# Minibinder mutations against a Nitrospira ribonuclease P protein

The target was the protein component of ribonuclease P, the enzyme that trims precursor tRNAs, from an unclassified Nitrospira.

Target sequence: MRSHRDIQAVKDHGRRISTALFNLLACKMDHIPSRVGIIVGRRFGNAVRRNRAKRVFRDLVRDSHSGLVSGSGILVFPKRDVLSSSRTDLLQAWKAALARMSLLRPD

Its site combined an exposed sheet, the edge of that sheet and a neighboring basic helix. The starting design was an 85-residue minibinder.

Starting sequence: SEKERLKQYLFFLNALKNAIEEYGDVDLVSGPEPSKDNAEYAEKFNSFFEKADKSPGNDEEILKELKKLIKEFEEELKKIEKEEQ

Backbone model:
Amino acid sequence: MRSHRDIQAVKDHGRRISTALFNLLACKMDHIPSRVGIIVGRRFGNAVRRNRAKRVFRDLVRDSHSGLVSGSGILVFPKRDVLSSSRTDLLQAWKAALARMSLLRPD
Amino acid sequence: SEKERLKQYLFFLNALKNAIEEYGDVDLVSGPEPSKDNAEYAEKFNSFFEKADKSPGNDEEILKELKKLIKEFEEELKKIEKEEQ
């Protein structure tokens, strides 16, 4: 008998969104920089494909850095279709998700 | 409050730990700094990420340090909740 419920309560504190290209989990973390974890699981593909997905999302995070709020924890889980999507479509989906989750700073 | 910050930090740290354990590969990237960075526990949280940022691709070491930090924060939260009873 495990303390599954205790762990689940801590994990369920955040907000979630699912898109065609990735899943995203976000939560508040007051008084620290925003932190992004890019999670590419073993079922995504081989090491080459996983490393490419991580590079794609690292670049997306860097490109959106100046517009990102501080004080948020973000986990993104790319789906395999990311590798066959155009950069324009992926960037649009990424920024739309950030906006929906209130993770973008006002102009 | 200290208690709310610990809960926020633990939520993310546990989500990250579970993701690494279940899926494996992780990349960590930092966003903008907040205007205040002297809050209790924030410095320990930031120190972990600075270490992880300097050791990219070392998921085993990241997971070890993450578990240590989670345990430390869980013990602090228990102390706070005990004092409130």

The binder's first helix lay across target C27, M29, I39, L75 and F77. Its strand paired with target V36, I38 and V40, placing acidic side chains near R50, K54 and R58, while its second helix met target I32 and R35.

All structures and binding effects described here were computed, not measured. Each variant was made from, and compared with, the best design so far, called the incumbent. Mutations always refer to the binder.

## F45V

F45V, in the second helix, was predicted to bind better and became the incumbent. The phenylalanine had rested against target M29 and I32, which valine only grazed. Meanwhile, binder D37 gained a hydrogen bond to target H31 and binder P34 reached target S70. Removing bulk may have let the neighboring loop settle differently.

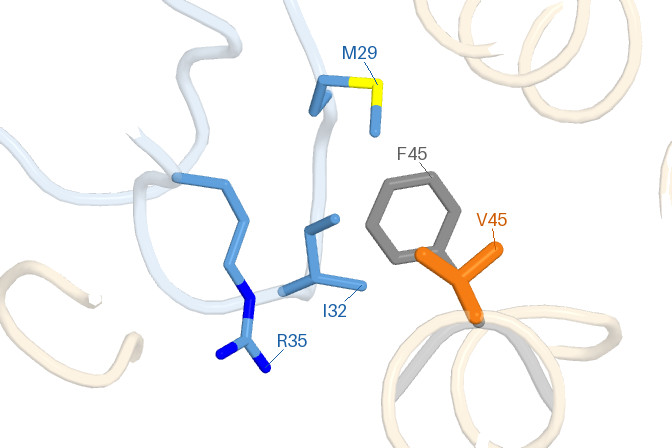
F45V with target M29, I32 and R35; in close-ups the old side chain is gray, the new one orange and target residues blue. Dashes in these pictures mark polar contacts in a single prediction; the text counts only contacts that most of the models share.

## E22S

E22S was predicted to be neutral, so the incumbent stayed. Neither glutamate nor serine held a steady target contact from this first-helix position, consistent with the charge contributing little here.

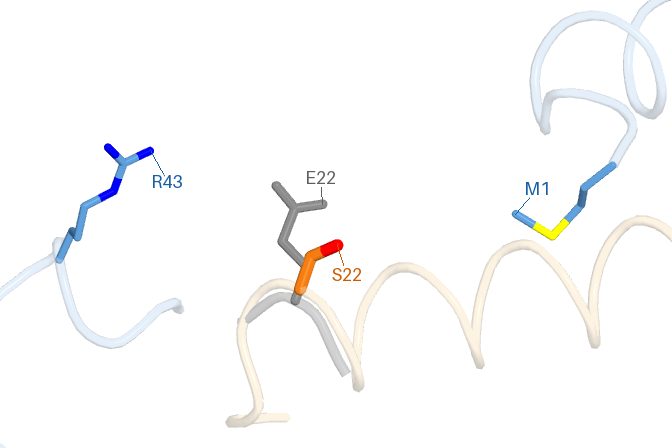
E22S with target M1 and R43.

## E4W

Predicted binding was about the same with E4W, which was not kept. Near the start of the first helix, tryptophan lay against target H13, where glutamate had made only glancing contact. Extra aromatic surface at this margin brought no evident benefit.

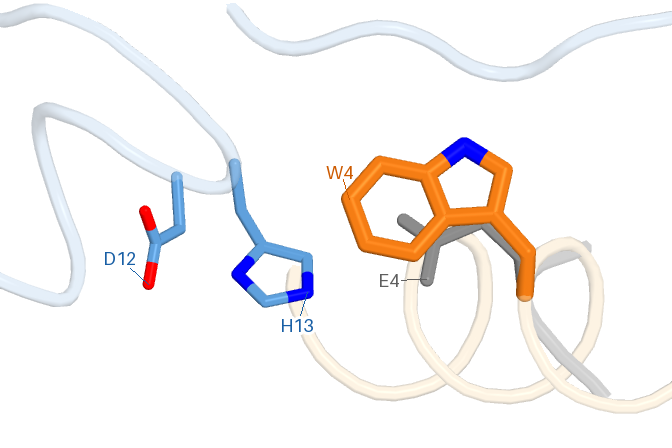
E4W with target D12 and H13.

## Q8N

Q8N gave neither a predicted gain nor a loss and was set aside. In the first helix, glutamine had contacted target K28 and hydrogen-bonded to D30, including its backbone. The shorter asparagine kept K28 and met H13 but lost those bonds, suggesting they were dispensable.

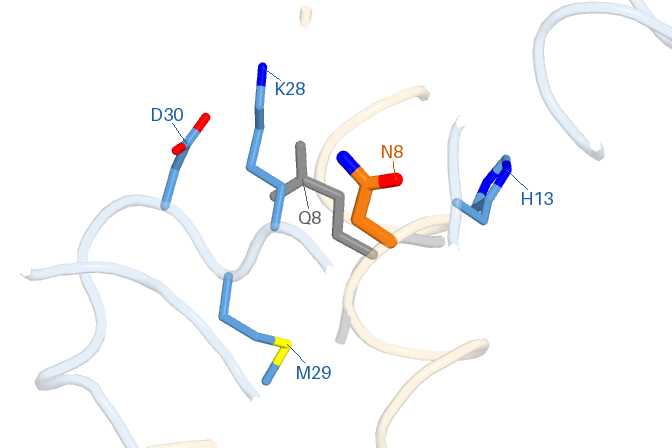
Q8N with target H13, K28, M29 and D30.

## F49I

By the model, F49I was about as likely to bind as the incumbent, which remained. Both side chains leaned on target R35 from the second helix. Arginine's long stem can support either aliphatic or aromatic groups, which may explain the tolerance.

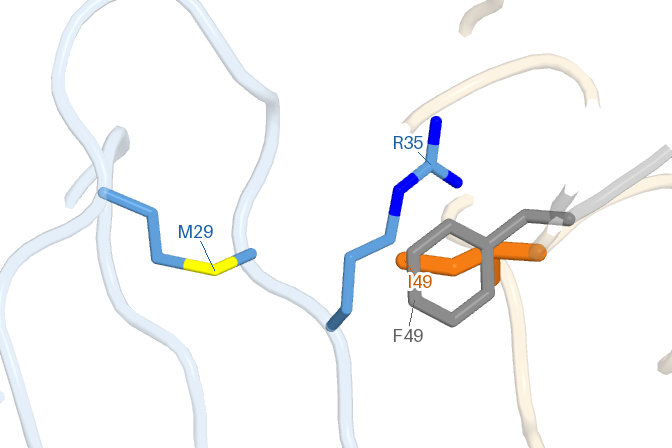
F49I with target M29 and R35.

## Q8I

Q8I was predicted to bind worse and was dropped. Isoleucine exchanged glutamine's contacts with target K28 and D30 for H13 and M29. Since asparagine had also lost the D30 hydrogen bonds, their absence was an insufficient explanation. A branched, nonpolar side chain may fit poorly beside this polar stretch.

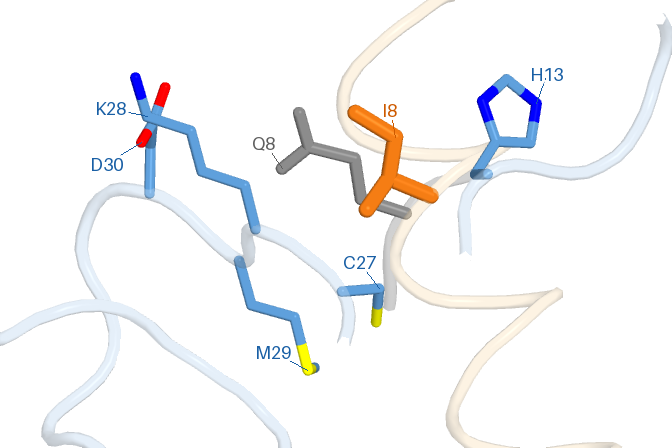
Q8I with target H13, C27, K28, M29 and D30.

## A15F/V26W

Together, A15F/V26W left predicted binding essentially unchanged, and neither was retained. In the first helix, phenylalanine made fuller contact with target L25 and L75 than alanine had. On the strand, tryptophan met target I39 just as valine did. The hydrophobic face apparently had room for both rings without rewarding the pair.

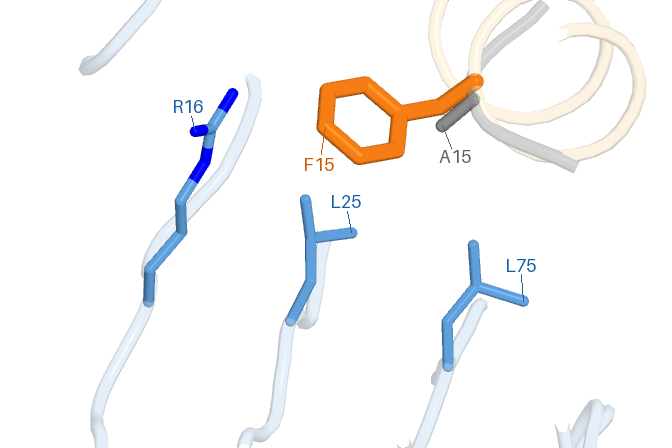
A15F with target R16, L25 and L75.

## L28Y/S30E

The pair L28Y/S30E was predicted to be neutral and was not carried forward. On the strand, tyrosine brushed target V36 and G37 much as leucine had. In the following loop, glutamate replaced serine's hydrogen bond to target R35 with a salt bridge. Binder P32 lost its backbone bond to target S34, so gains and losses may have offset each other.

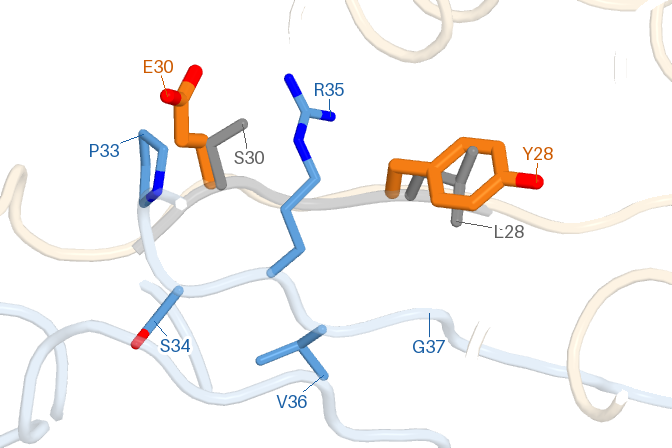
L28Y/S30E with target P33, S34, R35, V36 and G37.

## Y23S

Y23S was expected to bind about as well as the incumbent and did not replace it. At the end of the first helix, tyrosine had covered target I39, G41 and F77, whereas serine only skimmed I39 through R42. Binder D25 also lost its backbone bond to target V40. The ring thus seemed less important than its contacts implied.

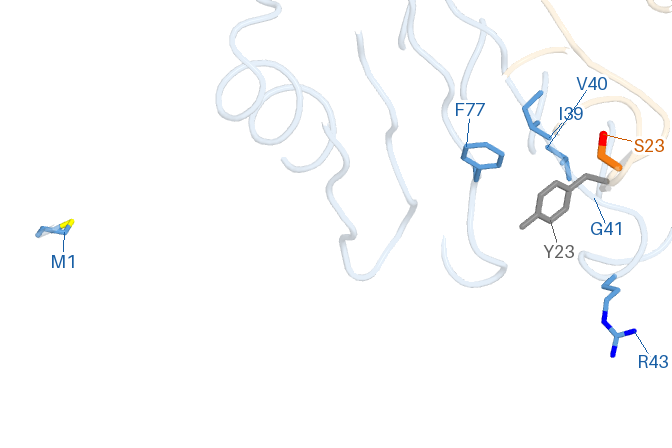
Y23S with target M1, I39, V40, G41, R43 and F77.

## S30A

S30A brought a predicted gain and joined F45V in the incumbent. Alanine gave up serine's hydrogen bond to target R35, and the binder loop lost its backbone bonds to target S34. Elsewhere, binder L16 met target L75 and binder Y23 formed a backbone bond with target R42. Loosening the loop may have allowed better seating along the sheet.

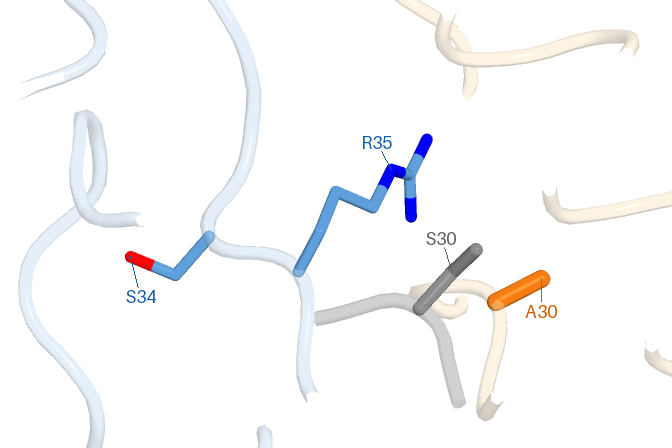
S30A with target S34 and R35.

## L16G

L16G was predicted to be strongly deleterious and was discarded. Leucine had touched target L75 from the first helix, but the glycine variant could not be placed reliably on the target. Glycine removes hydrophobic bulk and destabilizes helices, so the damage may have extended to the binder's own fold.

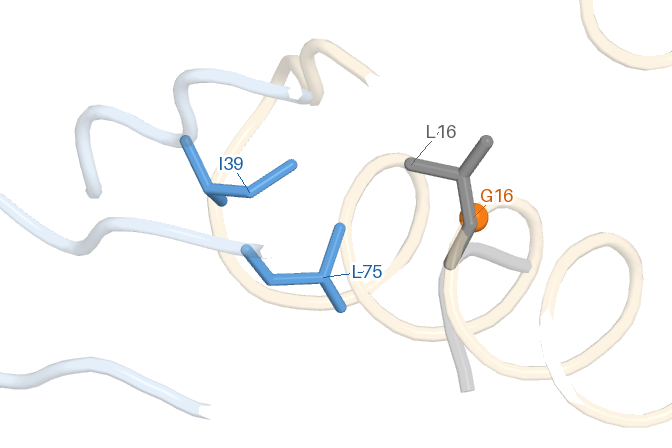
L16G, laid onto the earlier design's pose, with target I39 and L75.

## Y23E/F49W

With Y23E/F49W, the design was expected to be a stronger binder, and both mutations entered the incumbent. Glutamate kept tyrosine's contact with target I39 and its backbone bond to R42, but gave up G41 and F77. Tryptophan still lay against target R35 and also reached V36, hydrogen-bonding to its backbone.

An acid plausibly suited the basic surroundings, and the indole offered a donor that phenylalanine and isoleucine lack. Neither mutation was tested alone, so the credit could not be divided.

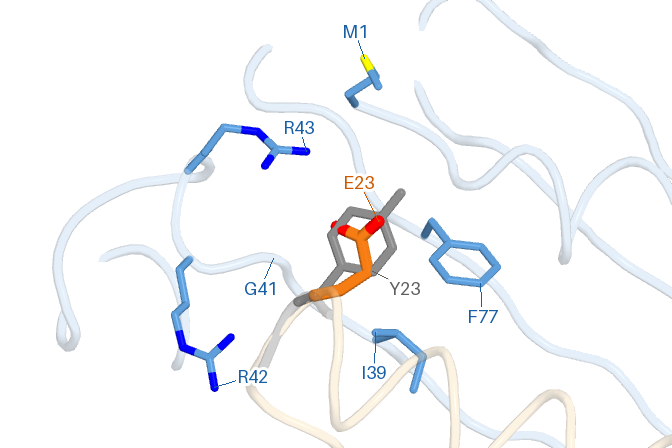
Y23E with target M1, I39, G41, R42, R43 and F77.

## L28K

A large predicted loss followed L28K, and the incumbent stood. Leucine had only lightly touched target V36, G37 and R58, and lysine grazed V36 alone. Packing by binder Q8 and L16 also diminished. Because tyrosine had been tolerated here alongside S30E, charge was a likely culprit: lysine may have disturbed hydrophobic packing around the strand or been repelled by the basic target.

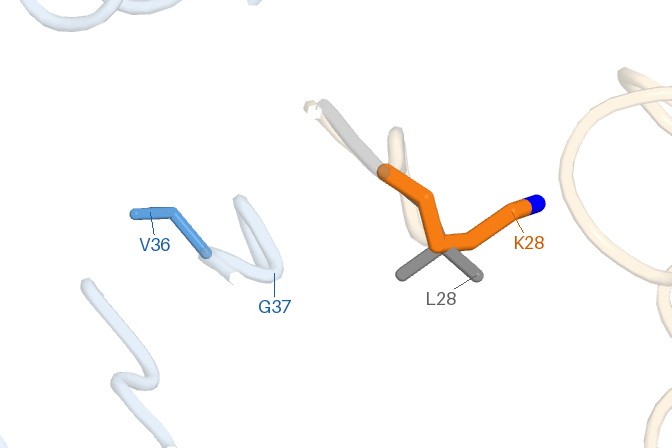
L28K with target V36 and G37.

## A15I

A15I made no appreciable difference to predicted binding and was not adopted. Isoleucine pressed on target L25 more than alanine had, while binder L16 lost contact with target L75. As in the variant containing A15F, added bulk seemed tolerated but unhelpful.

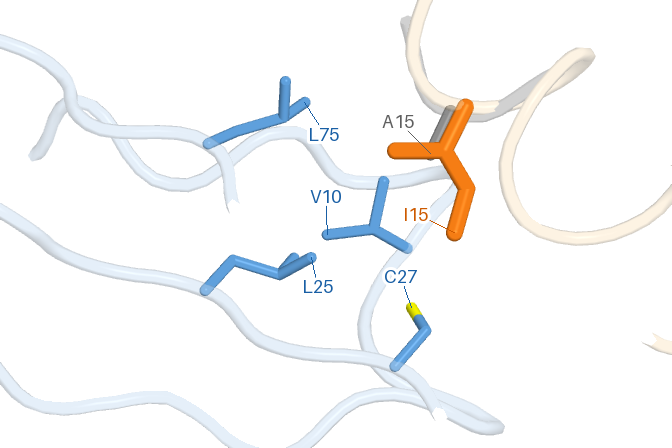
A15I with target V10, L25, C27 and L75.

## F11Y

The model rated F11Y about equally likely to bind, leaving the incumbent in place. From the first helix, phenylalanine had contacted target A9, H13 and C27; tyrosine retained only H13. The lost contacts may have mattered little, although both side chains were aromatic, leaving the need for a ring untested.

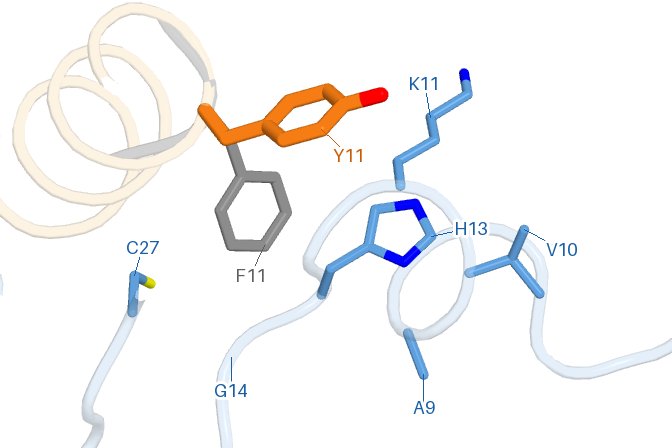
F11Y with target A9, V10, K11, H13, G14 and C27.

## N18D

N18D was predicted to be neutral and was left out. This first-helix asparagine had brushed target D6, whereas aspartate had no stable partner. Negative charge without a basic residue to pair with appeared to add nothing.

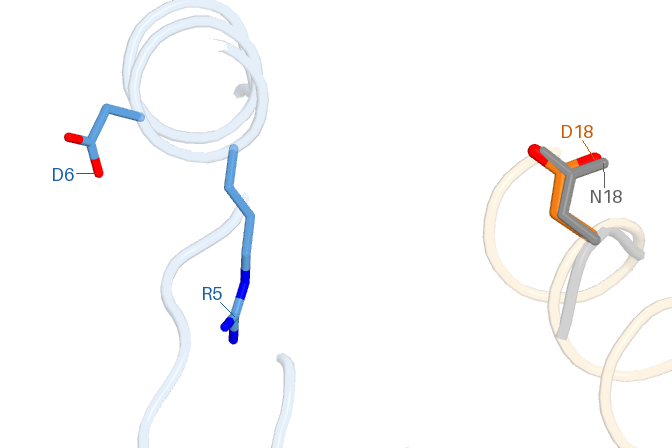
N18D with target R5 and D6.

## P56V

P56V was expected to be a weaker binder and was not kept. Proline, in the loop after the second helix, had made marginal contact with target R58, and valine made none consistently. Binder L16 lost target L75, but that had also happened harmlessly with A15I. The contacts did not explain the result; proline may have helped shape the loop.

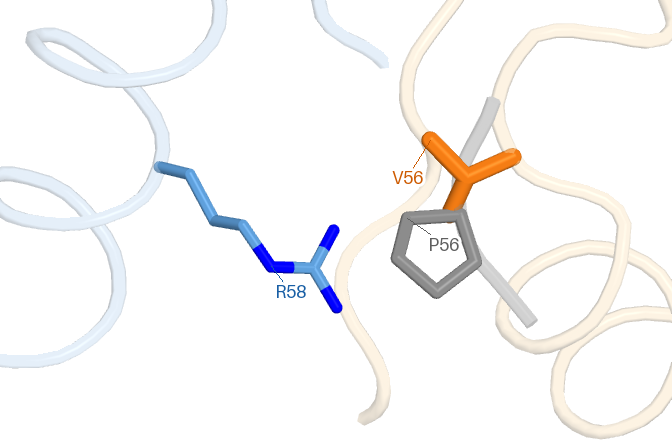
P56V with target R58.

## The final design

The best design carried Y23E/S30A/F45V/F49W. It was predicted to bind far better than the start, with a confidently modelled interface.

Final sequence: SEKERLKQYLFFLNALKNAIEEEGDVDLVAGPEPSKDNAEYAEKVNSFWEKADKSPGNDEEILKELKKLIKEFEEELKKIEKEEQ

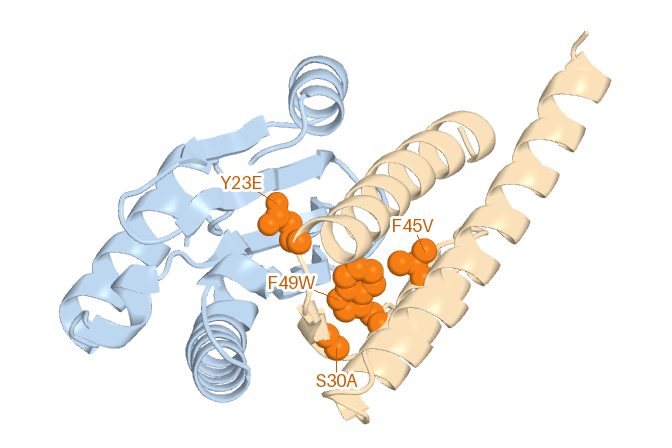
The final complex, with the target pale blue, the binder pale orange and side chains that differ from the start as orange spheres.

## What this target wants

The predictions favored a binder strand paired with the target's sheet edge, with binder D25, D27 and V29 bonding to the backbones of target V40, I38 and V36. Acids complemented the adjacent helix: binder D25 paired with target R50 and K54, D27 with R58, and D53 with R58 and R62. On the sheet face, hydrophobic binder F12, L16 and A19 covered target C27, M29, I39, L75 and F77. Of these binder positions, only L16 was mutated, so the others' roles rest on modelled contacts.

Near target I32 and R35, the predictions preferred small nonpolar residues at binder positions 30 and 45. They also favored tryptophan at 49, reaching the target V36 backbone, together with glutamate at 23. Position 8 accepted either polar amide, and position 28 suited a hydrophobic or aromatic residue.

Extra bulk at binder positions 4, 15 and 26 offered no predicted advantage. The mutations to avoid were L16G and L28K above all, followed by Q8I and P56V. Residues with little target contact, such as binder L28 and P56, were not necessarily free to change.